# Redesigning a minibinder against phosphofructokinase

The target is phosphofructokinase from Pseudomonadota: MTQRIVTVTLNPAIDMTVGLDRLERGHVNLGRSVTHQAGGKGVNVAGCLADWQVPVVATGLLGEANTELFEALFARKGVADGFCRVPGTNRTNIKISDQSDGQTTDINLPGITAAPADLDAVCERVDAVADVAGIALCGSLAGGLPADTYVRLLARLNRRGARTLLDTSGAPLTHALAAPREALPTAIKPNRHELELWAGRPLPALQDVVDAARGIHARGVAQVIVSLGEQGALFVTGEGIWQASLPPVRAASTVGAGDAMVAGVLAGWHAGASTEETVRLSVAFAACKLQRIGPHLPPPQQVRERAAAVHMQRVA

The starting binder has 64 residues: DDEDETVEVRISPADPDELDDEDLEDGEVYQVDINIRSRNGVLHITALAVEDDDGLSVRLVRRR

The predicted pose of the binder on its target:
Amino acid sequence: MTQRIVTVTLNPAIDMTVGLDRLERGHVNLGRSVTHQAGGKGVNVAGCLADWQVPVVATGLLGEANTELFEALFARKGVADGFCRVPGTNRTNIKISDQSDGQTTDINLPGITAAPADLDAVCERVDAVADVAGIALCGSLAGGLPADTYVRLLARLNRRGARTLLDTSGAPLTHALAAPREALPTAIKPNRHELELWAGRPLPALQDVVDAARGIHARGVAQVIVSLGEQGALFVTGEGIWQASLPPVRAASTVGAGDAMVAGVLAGWHAGASTEETVRLSVAFAACKLQRIGPHLPPPQQVRERAAAVHMQRVA
Amino acid sequence: DDEDETVEVRISPADPDELDDEDLEDGEVYQVDINIRSRNGVLHITALAVEDDDGLSVRLVRRR
């Protein structure tokens, strides 16, 4: 009943959003609309789960020099803070919003550096959490961590019988999907581009996406969730393959919609929900998140209304 | 302090005389100059960045 979700964030960030009229390269541009949010994929997932009233422990590595926004977020939402503090400053991702064309330019500053021994400390914090319904490993790796970091974590966590979800990209994703069966996550959430990199080819048609996701499932990943942007998401499971979507809505920000989808999967796991209900929650979380800035969901009643409206179509 | 915070940003091609062969192989390198003004003062960042799918990824931060 009081099971918990654990999130693991190994490279947290502060998202600094800067609004300006026009970004002209080569010139000094002034932005006056500045906001700061605690970020990182696993932190966003934890924030959404807390809004869904799921008990969550946020873990990982947190630079000790600038923890204040993270601590304030956790206190406000009742997220248990299980982070290992390490020396250094958490990265800032500066997101320049060009109001003239609606485009965003990201300037990604470096953050903390970590060593493999820091991962042992993270694993100890995760191992100490009782009654865990799921563990989400999300985001990029801090500097100093090898590309196979998630392979090593998953091998350890899977031996304990933990259900795991991995949401990462680039070389860490490539290594994780090449791992032996015993080190594969229970679930992943790639986007189309990430899936194309795994497949080694473009995936222009939905059937190409289905075939690639089936390939990952056949290797032993029980749930493959492919985010499709405006087309919703594709869920490949042992129980079937579904495409799920909601009608388009005006977005306040696209940042964190994928993280909200991850939170929805974990919320489904926490509730012991059916595959269909988990799919509905995941899409509803993403849709609700699009209408907000930061790791926030609207009140649960609004989320339930969106979940009930999800259009699901069995693909296979 | 969010209400009064401002950011000045300049993104320009990096000076080719300051790049080595490894920088050129990484694709197009930019100099990014950022001034963040808040109630706590001014933070100056000068950095070299490479543009990729995730935006401008800073490789080297030069102090002020």

The site spans target strands around Met16, Asn29 and Ile107, and loops that include Arg25 and Pro110. Binder strands 1 and 4 pair with it through backbone hydrogen bonds. All structures and binding effects here are computed, and none has been measured. Each round alters the working design, the best binder so far.

## Round 1

Asp1Asn and Asp54Glu change two binder loop residues. Asp1 has no lasting target contact, while Asp54 makes a backbone hydrogen bond to target Asn108.

The pair is expected to help and enters the working design. Both positions behave as before, so the contacts do not explain the gain.

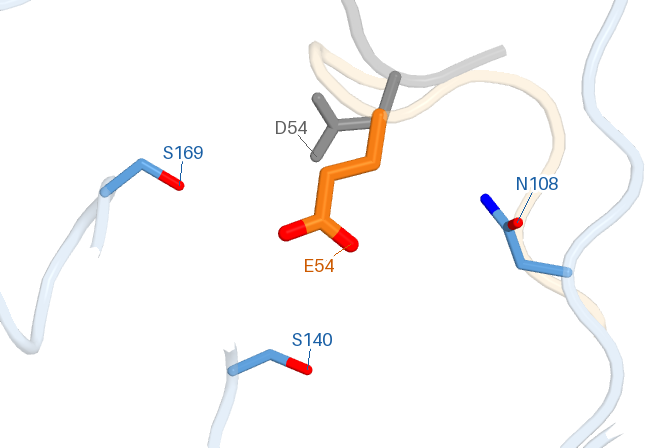
Asp54Glu near target Asn108, Ser140 and Ser169, with the old side chain gray, the new one orange and target residues blue. Each close-up shows one of several predicted models, with close polar atoms joined by dashes; only those that persist from model to model count as bonds in the text.

## Round 2

Val9Leu and Ile11Leu fall on strand 1. Val9 hydrogen-bonds through its backbone to target Asn29 and rests against Ile96. Ile11 pairs with target Gly26 and contacts Arg25.

Together they are expected to hurt badly, and no reliable complex emerges. Both remove beta-branching, which favors strands, so this paired edge may be less well organized.

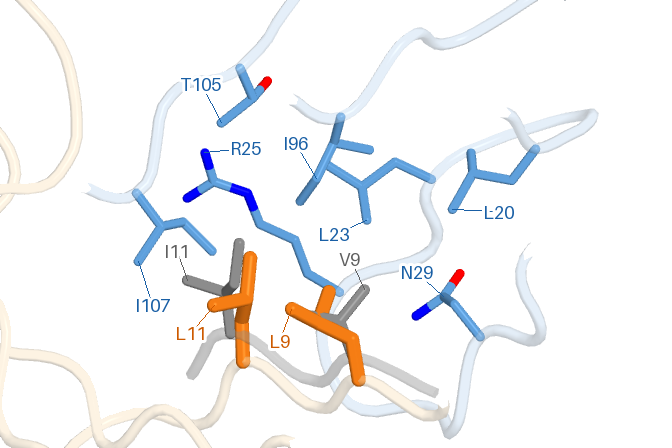
Val9Leu and Ile11Leu among target Arg25, Asn29, Ile96 and Ile107.

## Round 3

This round combines Glu5Gln, Tyr30Asp and Glu51Tyr. Glu5 lies against target Val34 and hydrogen-bonds to His36. Tyr30 grazes target Arg25, with which Glu51 forms a salt bridge.

The combination is computed to be highly unfavorable, leaving the binder's placement uncertain. Removing the salt bridge is a plausible cause, though not an isolated one.

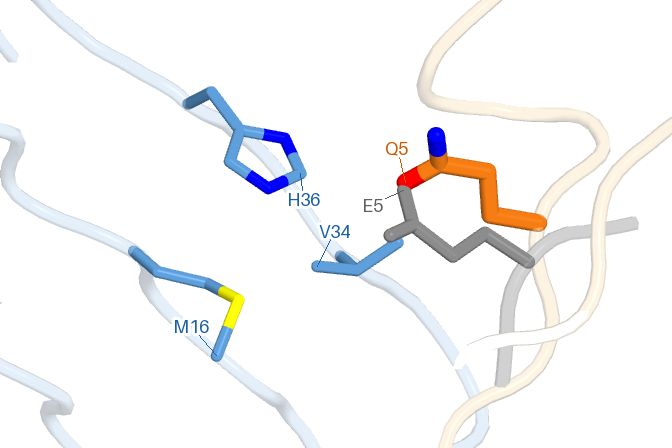
Glu5Gln beside target Met16, Val34 and His36.

## Round 4

The changes are Arg10Glu, Asp53Ser and Glu54Arg. Arg10 hydrogen-bonds to the backbone of target Gly26 and lies along His27 and Val28. Asp53 has no regular partner, and Glu54 makes the backbone bond to target Asn108.

These are expected to hurt severely, with no dependable binding arrangement. Glutamate's side chain cannot donate hydrogen bonds as arginine's does, which may contribute.

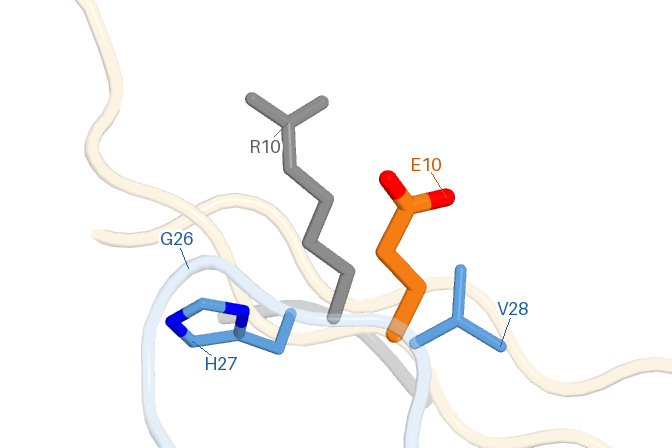
Arg10Glu beside target Gly26, His27 and Val28.

## Round 5

Arg10Tyr replaces the same partner of target Gly26, His27 and Val28. Val32Ile enlarges a strand 2 residue that touches target Ile107.

The computed effect is strongly unfavorable, and the binder's position is unresolved. Tyrosine may fit the loop poorly, or the extra carbon at 32 may crowd the interface.

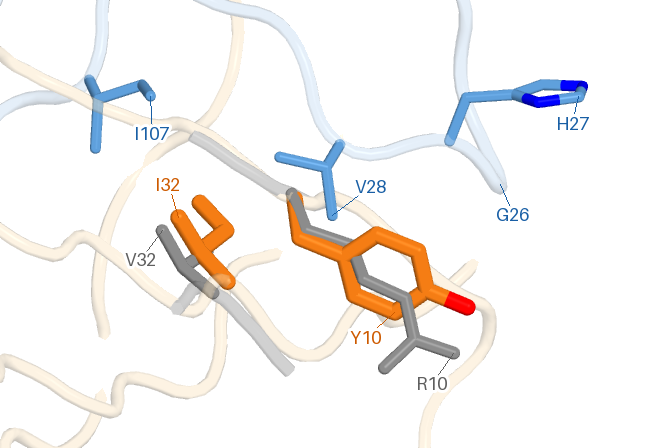
Arg10Tyr and Val32Ile with target Gly26, His27, Val28 and Ile107.

## Round 6

Glu8Ile alters a residue resting on target Val28, and Glu51Arg reverses the charge of target Arg25's salt-bridge partner.

The pair is expected to hurt considerably. Ile8 only brushes target Val28, Asn29 and Leu30, while Arg51 sits close to the positive Arg25, suggesting repulsion. Binder Thr6 and Val61 also lose contact with target Arg32 and Pro110, respectively.

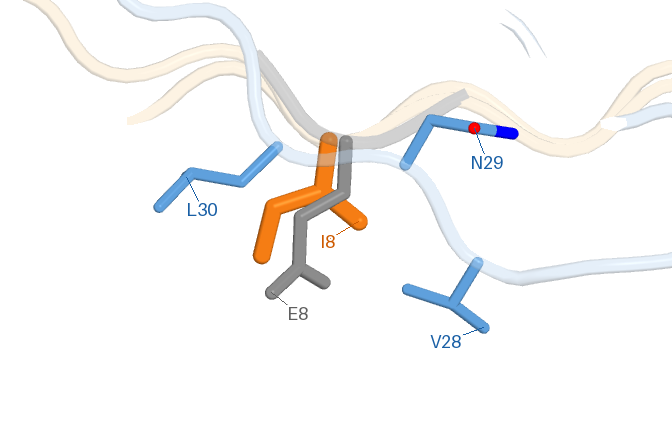
Glu8Ile beside target Val28, Asn29 and Leu30.

## Round 7

Ile11Met and Leu56Met place methionine on both pairing strands. Ile11 meets target Arg25 and Gly26. Leu56 pairs with the backbone of target Asp106 and Asn108 and leans on Ile107.

This is computed to be very unfavorable, and no trustworthy complex forms. Flexible methionines may fill these spaces less firmly than branched side chains.

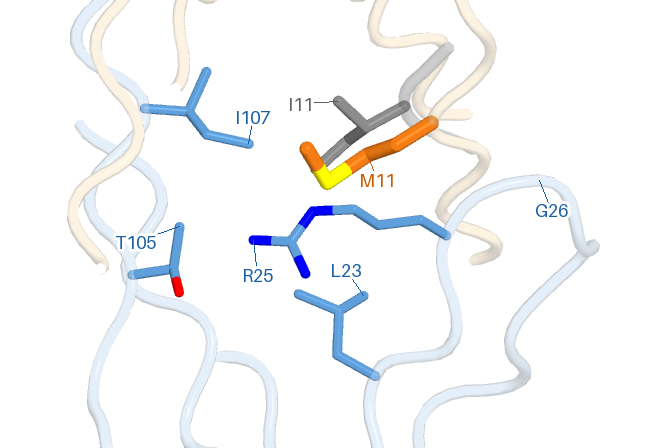
Ile11Met near target Leu23, Arg25, Gly26 and Ile107.

## Round 8

Ser12Leu, Tyr30Asp and Ile45Val change residues that only skim target Gly26, Arg25 and Leu109, respectively.

The set is expected to hurt greatly, leaving the binding mode uncertain. Such light contacts hardly explain it, although aspartate, a poor strand former, could disturb the binder's own sheet.

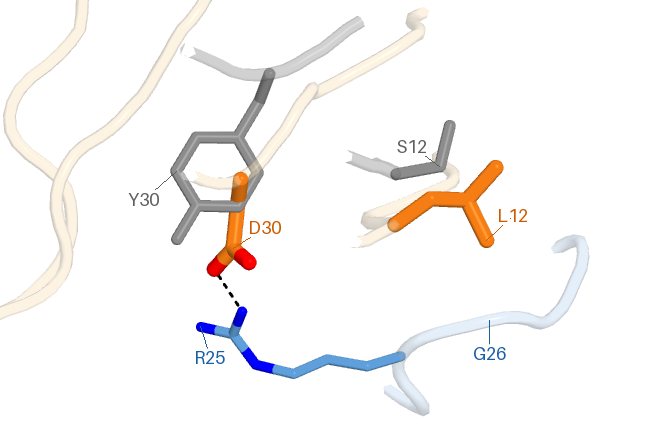
Tyr30Asp and Ser12Leu near target Arg25 and Gly26.

## Round 9

Glu5Ile replaces the partner of target Val34 and His36, and Leu56Tyr puts a ring where leucine meets target Ile107.

The result is computed to be unfavorable. Tyr56 keeps the backbone pairing and Ile107 contact, reaches target Thr105 and hydrogen-bonds to Arg25. Binder Leu43 and Ile45 gain contacts with target Met16 and Leu109. However, Ile5 loses target His36 and scarcely reaches Val34, and binder Thr6 leaves target Arg32. These losses may outweigh the gains.

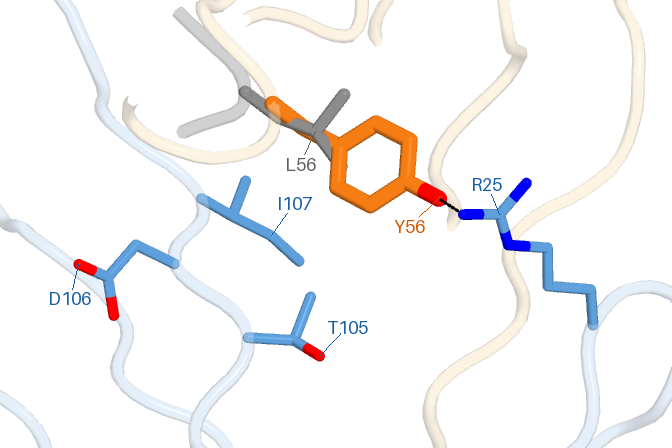
Leu56Tyr among target Arg25, Thr105, Asp106 and Ile107.

## Round 10

Val9Ile enlarges the residue meeting target Asn29 and Ile96. Glu54Asp restores the original residue at the backbone bond to target Asn108.

The computed effect is about neutral, so the working design stays. Both positions keep their contacts, and binder Ile11 gains one with target Leu23. Position 9 appears to tolerate an extra carbon when beta-branching remains.

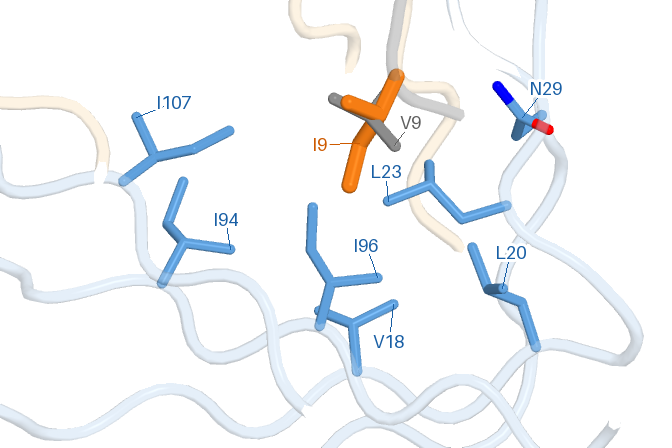
Val9Ile among target Val18, Asn29, Ile94 and Ile96.

## Round 11

Arg10Pro, Gly55Ser and Ser57Thr come together. Arg10 engages target Gly26, His27 and Val28. Gly55 lightly touches target Asp106 and Asn108, and Ser57 grazes Asn108.

They are expected to hurt substantially, and the complex cannot be placed reliably. Proline lacks a backbone NH and could distort strand 1, while serine may restrict the loop at 55.

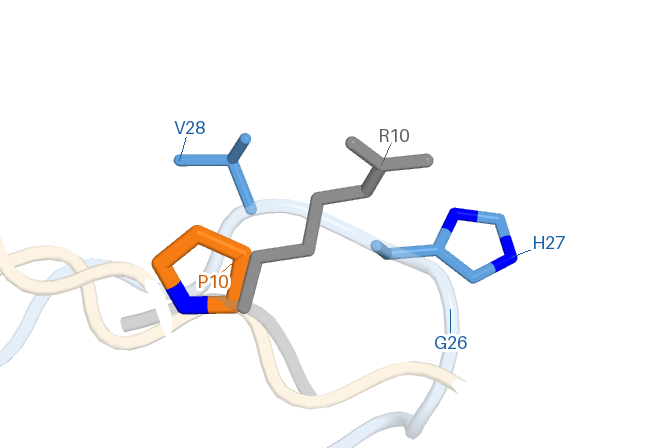
Arg10Pro laid onto the working design's pose beside target Gly26, His27 and Val28.

## Round 12

Glu5Asp shortens the partner of target Val34 and His36, Glu8Arg reverses the charge beside target Val28, and Ile11Tyr enlarges the residue at target Arg25 and Gly26.

The trio is computed to be markedly unfavorable, with no convincing bound arrangement. Tyrosine may be too bulky at 11, but any of the three could be responsible.

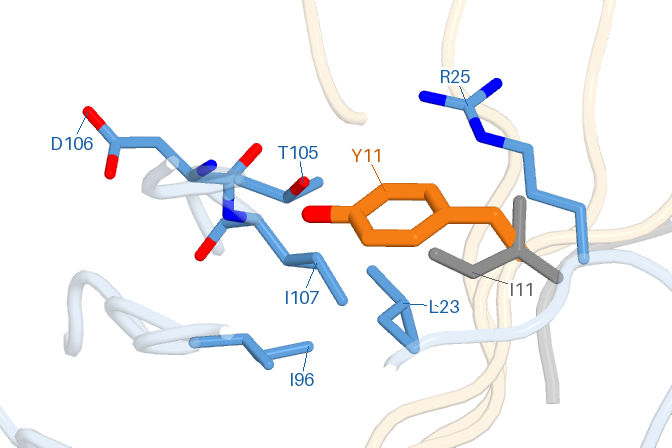
Ile11Tyr laid onto the working design's pose near target Leu23, Arg25, Ile96 and Ile107.

## Round 13

Val9Ile returns with Leu56Phe and Ser57Gln. Val9 meets target Asn29 and Ile96, Leu56 pairs with target Asp106 and Asn108 while touching Ile107, and Ser57 hardly reaches Asn108.

All three are carried forward, since together they are expected to help. Ile9 keeps valine's contacts. Phe56 preserves the pairing and spreads across target Arg25, Thr105 and Ile107, while Gln57 lies against Asn108 and hydrogen-bonds to it. Binder Val7 gains target Met16, though binder Ile11 and Ile34 lose target Arg25 and Ile107, respectively. The added reach on strand 4 is a likely benefit, but no change is isolated.

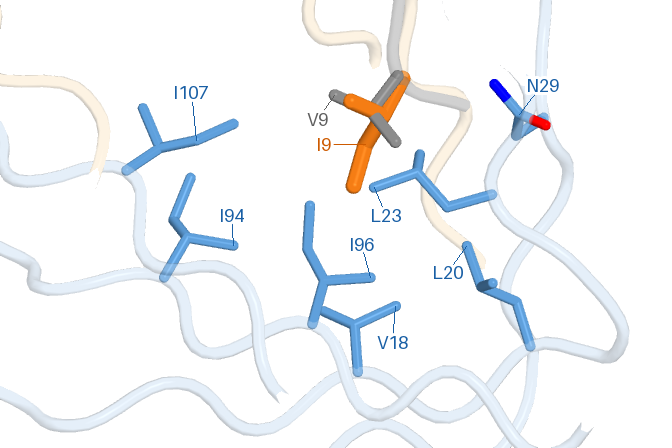
Val9Ile with target Val18, Asn29, Ile94 and Ile96.

## Round 14

Val50Ile and Leu60Lys alter strands 3 and 4, at positions without persistent target contacts.

The pair is expected to hurt sharply, and the binder's placement becomes doubtful. Interface contacts offer no explanation, though the binder's own packing may suffer.

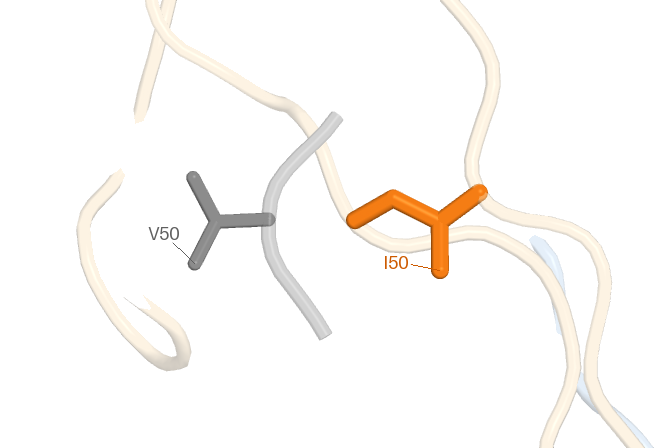
Val50Ile laid onto the working design's pose, with no target residue close enough to draw.

## Round 15

The changes are Asn1Leu, Thr6Gln and Gln57Leu. Asn1 has no stable partner, Thr6 rests on target Arg32, and Gln57 hydrogen-bonds to target Asn108.

The outcome is computed to be strongly unfavorable. Leu1 stays free, Gln6 loses Arg32 and Leu57 only skims Asn108, although binder Ile9 gains target Val18. Leucine cannot replace glutamine's amide hydrogen bond, which probably adds to the cost at position 6.

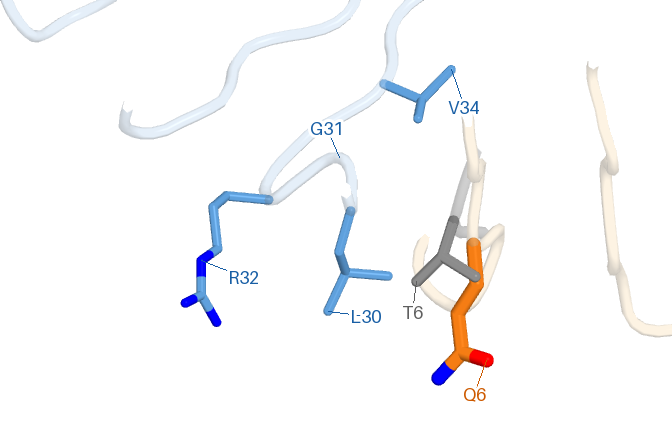
Thr6Gln near target Leu30, Gly31, Arg32 and Val34.

## Round 16

Val7Thr adds a hydroxyl to a residue that pairs with target Gly31 and contacts Met16, Val18 and Val34. Ile11Val shortens one that pairs with target Gly26 and now touches Ile107.

These changes are expected to hurt a great deal. Backbone pairing survives, but Thr7 loses Val18 and Val34, and Val11 loses Ile107. Binder Glu5 and Thr6 also leave target Val34 and Arg32. Pairing apparently needs nonpolar packing to support it.

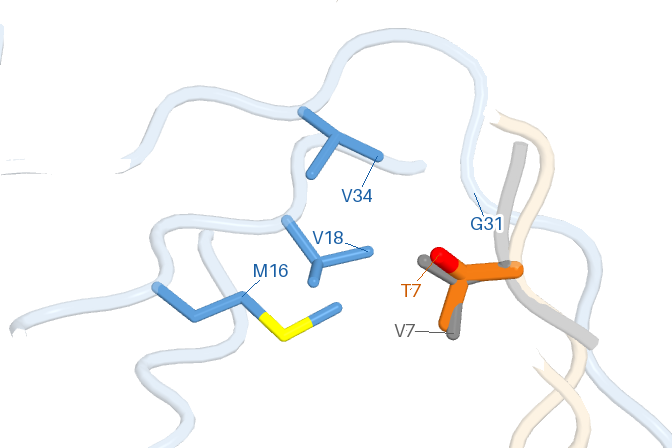
Val7Thr among target Met16, Val18, Gly31 and Val34.

## What the predictions favor

The best design comes from round 13 and carries Asp1Asn, Val9Ile, Asp54Glu, Leu56Phe and Ser57Gln. Its interface is confidently modelled, and it is predicted to bind far better than the start.

Its sequence is: NDEDETVEIRISPADPDELDDEDLEDGEVYQVDINIRSRNGVLHITALAVEDDEGFQVRLVRRR

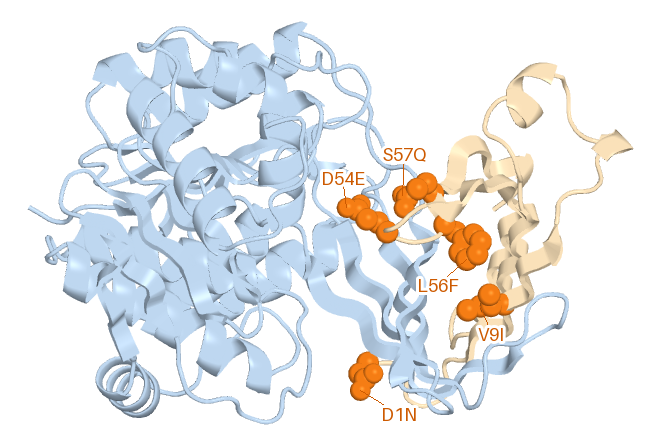
The final complex, with the target pale blue, the binder pale orange and side chains that differ from the start as orange spheres.

The predictions favor two paired strand edges backed by nonpolar side chains. Binder positions 7, 9 and 11 pair with target Gly31, Asn29 and Gly26, and suit beta-branched residues: valine at 7, valine or isoleucine at 9, and isoleucine at 11. Positions 56 and 58 pair along target Asp106 to Asn108, with phenylalanine at 56 covering Ile107 and valine at 58 reaching Leu109 and Pro110. Between the edges, binder Val32, Ile34 and Ile36 meet target Ile107, Ile94 and Met16.

Around this core, the favored design matches binder Glu5 to target His36, Thr6 to Arg32, Arg10 to the Gly26 backbone, Glu51 to Arg25 and Gln57 to Asn108.

The predictions argue against positive charge at 51, a polar residue at 7, replacing Arg10 or Ile11, and assuming that residues with little target contact are free to change. Every round combines changes, so these single-position preferences remain inferences.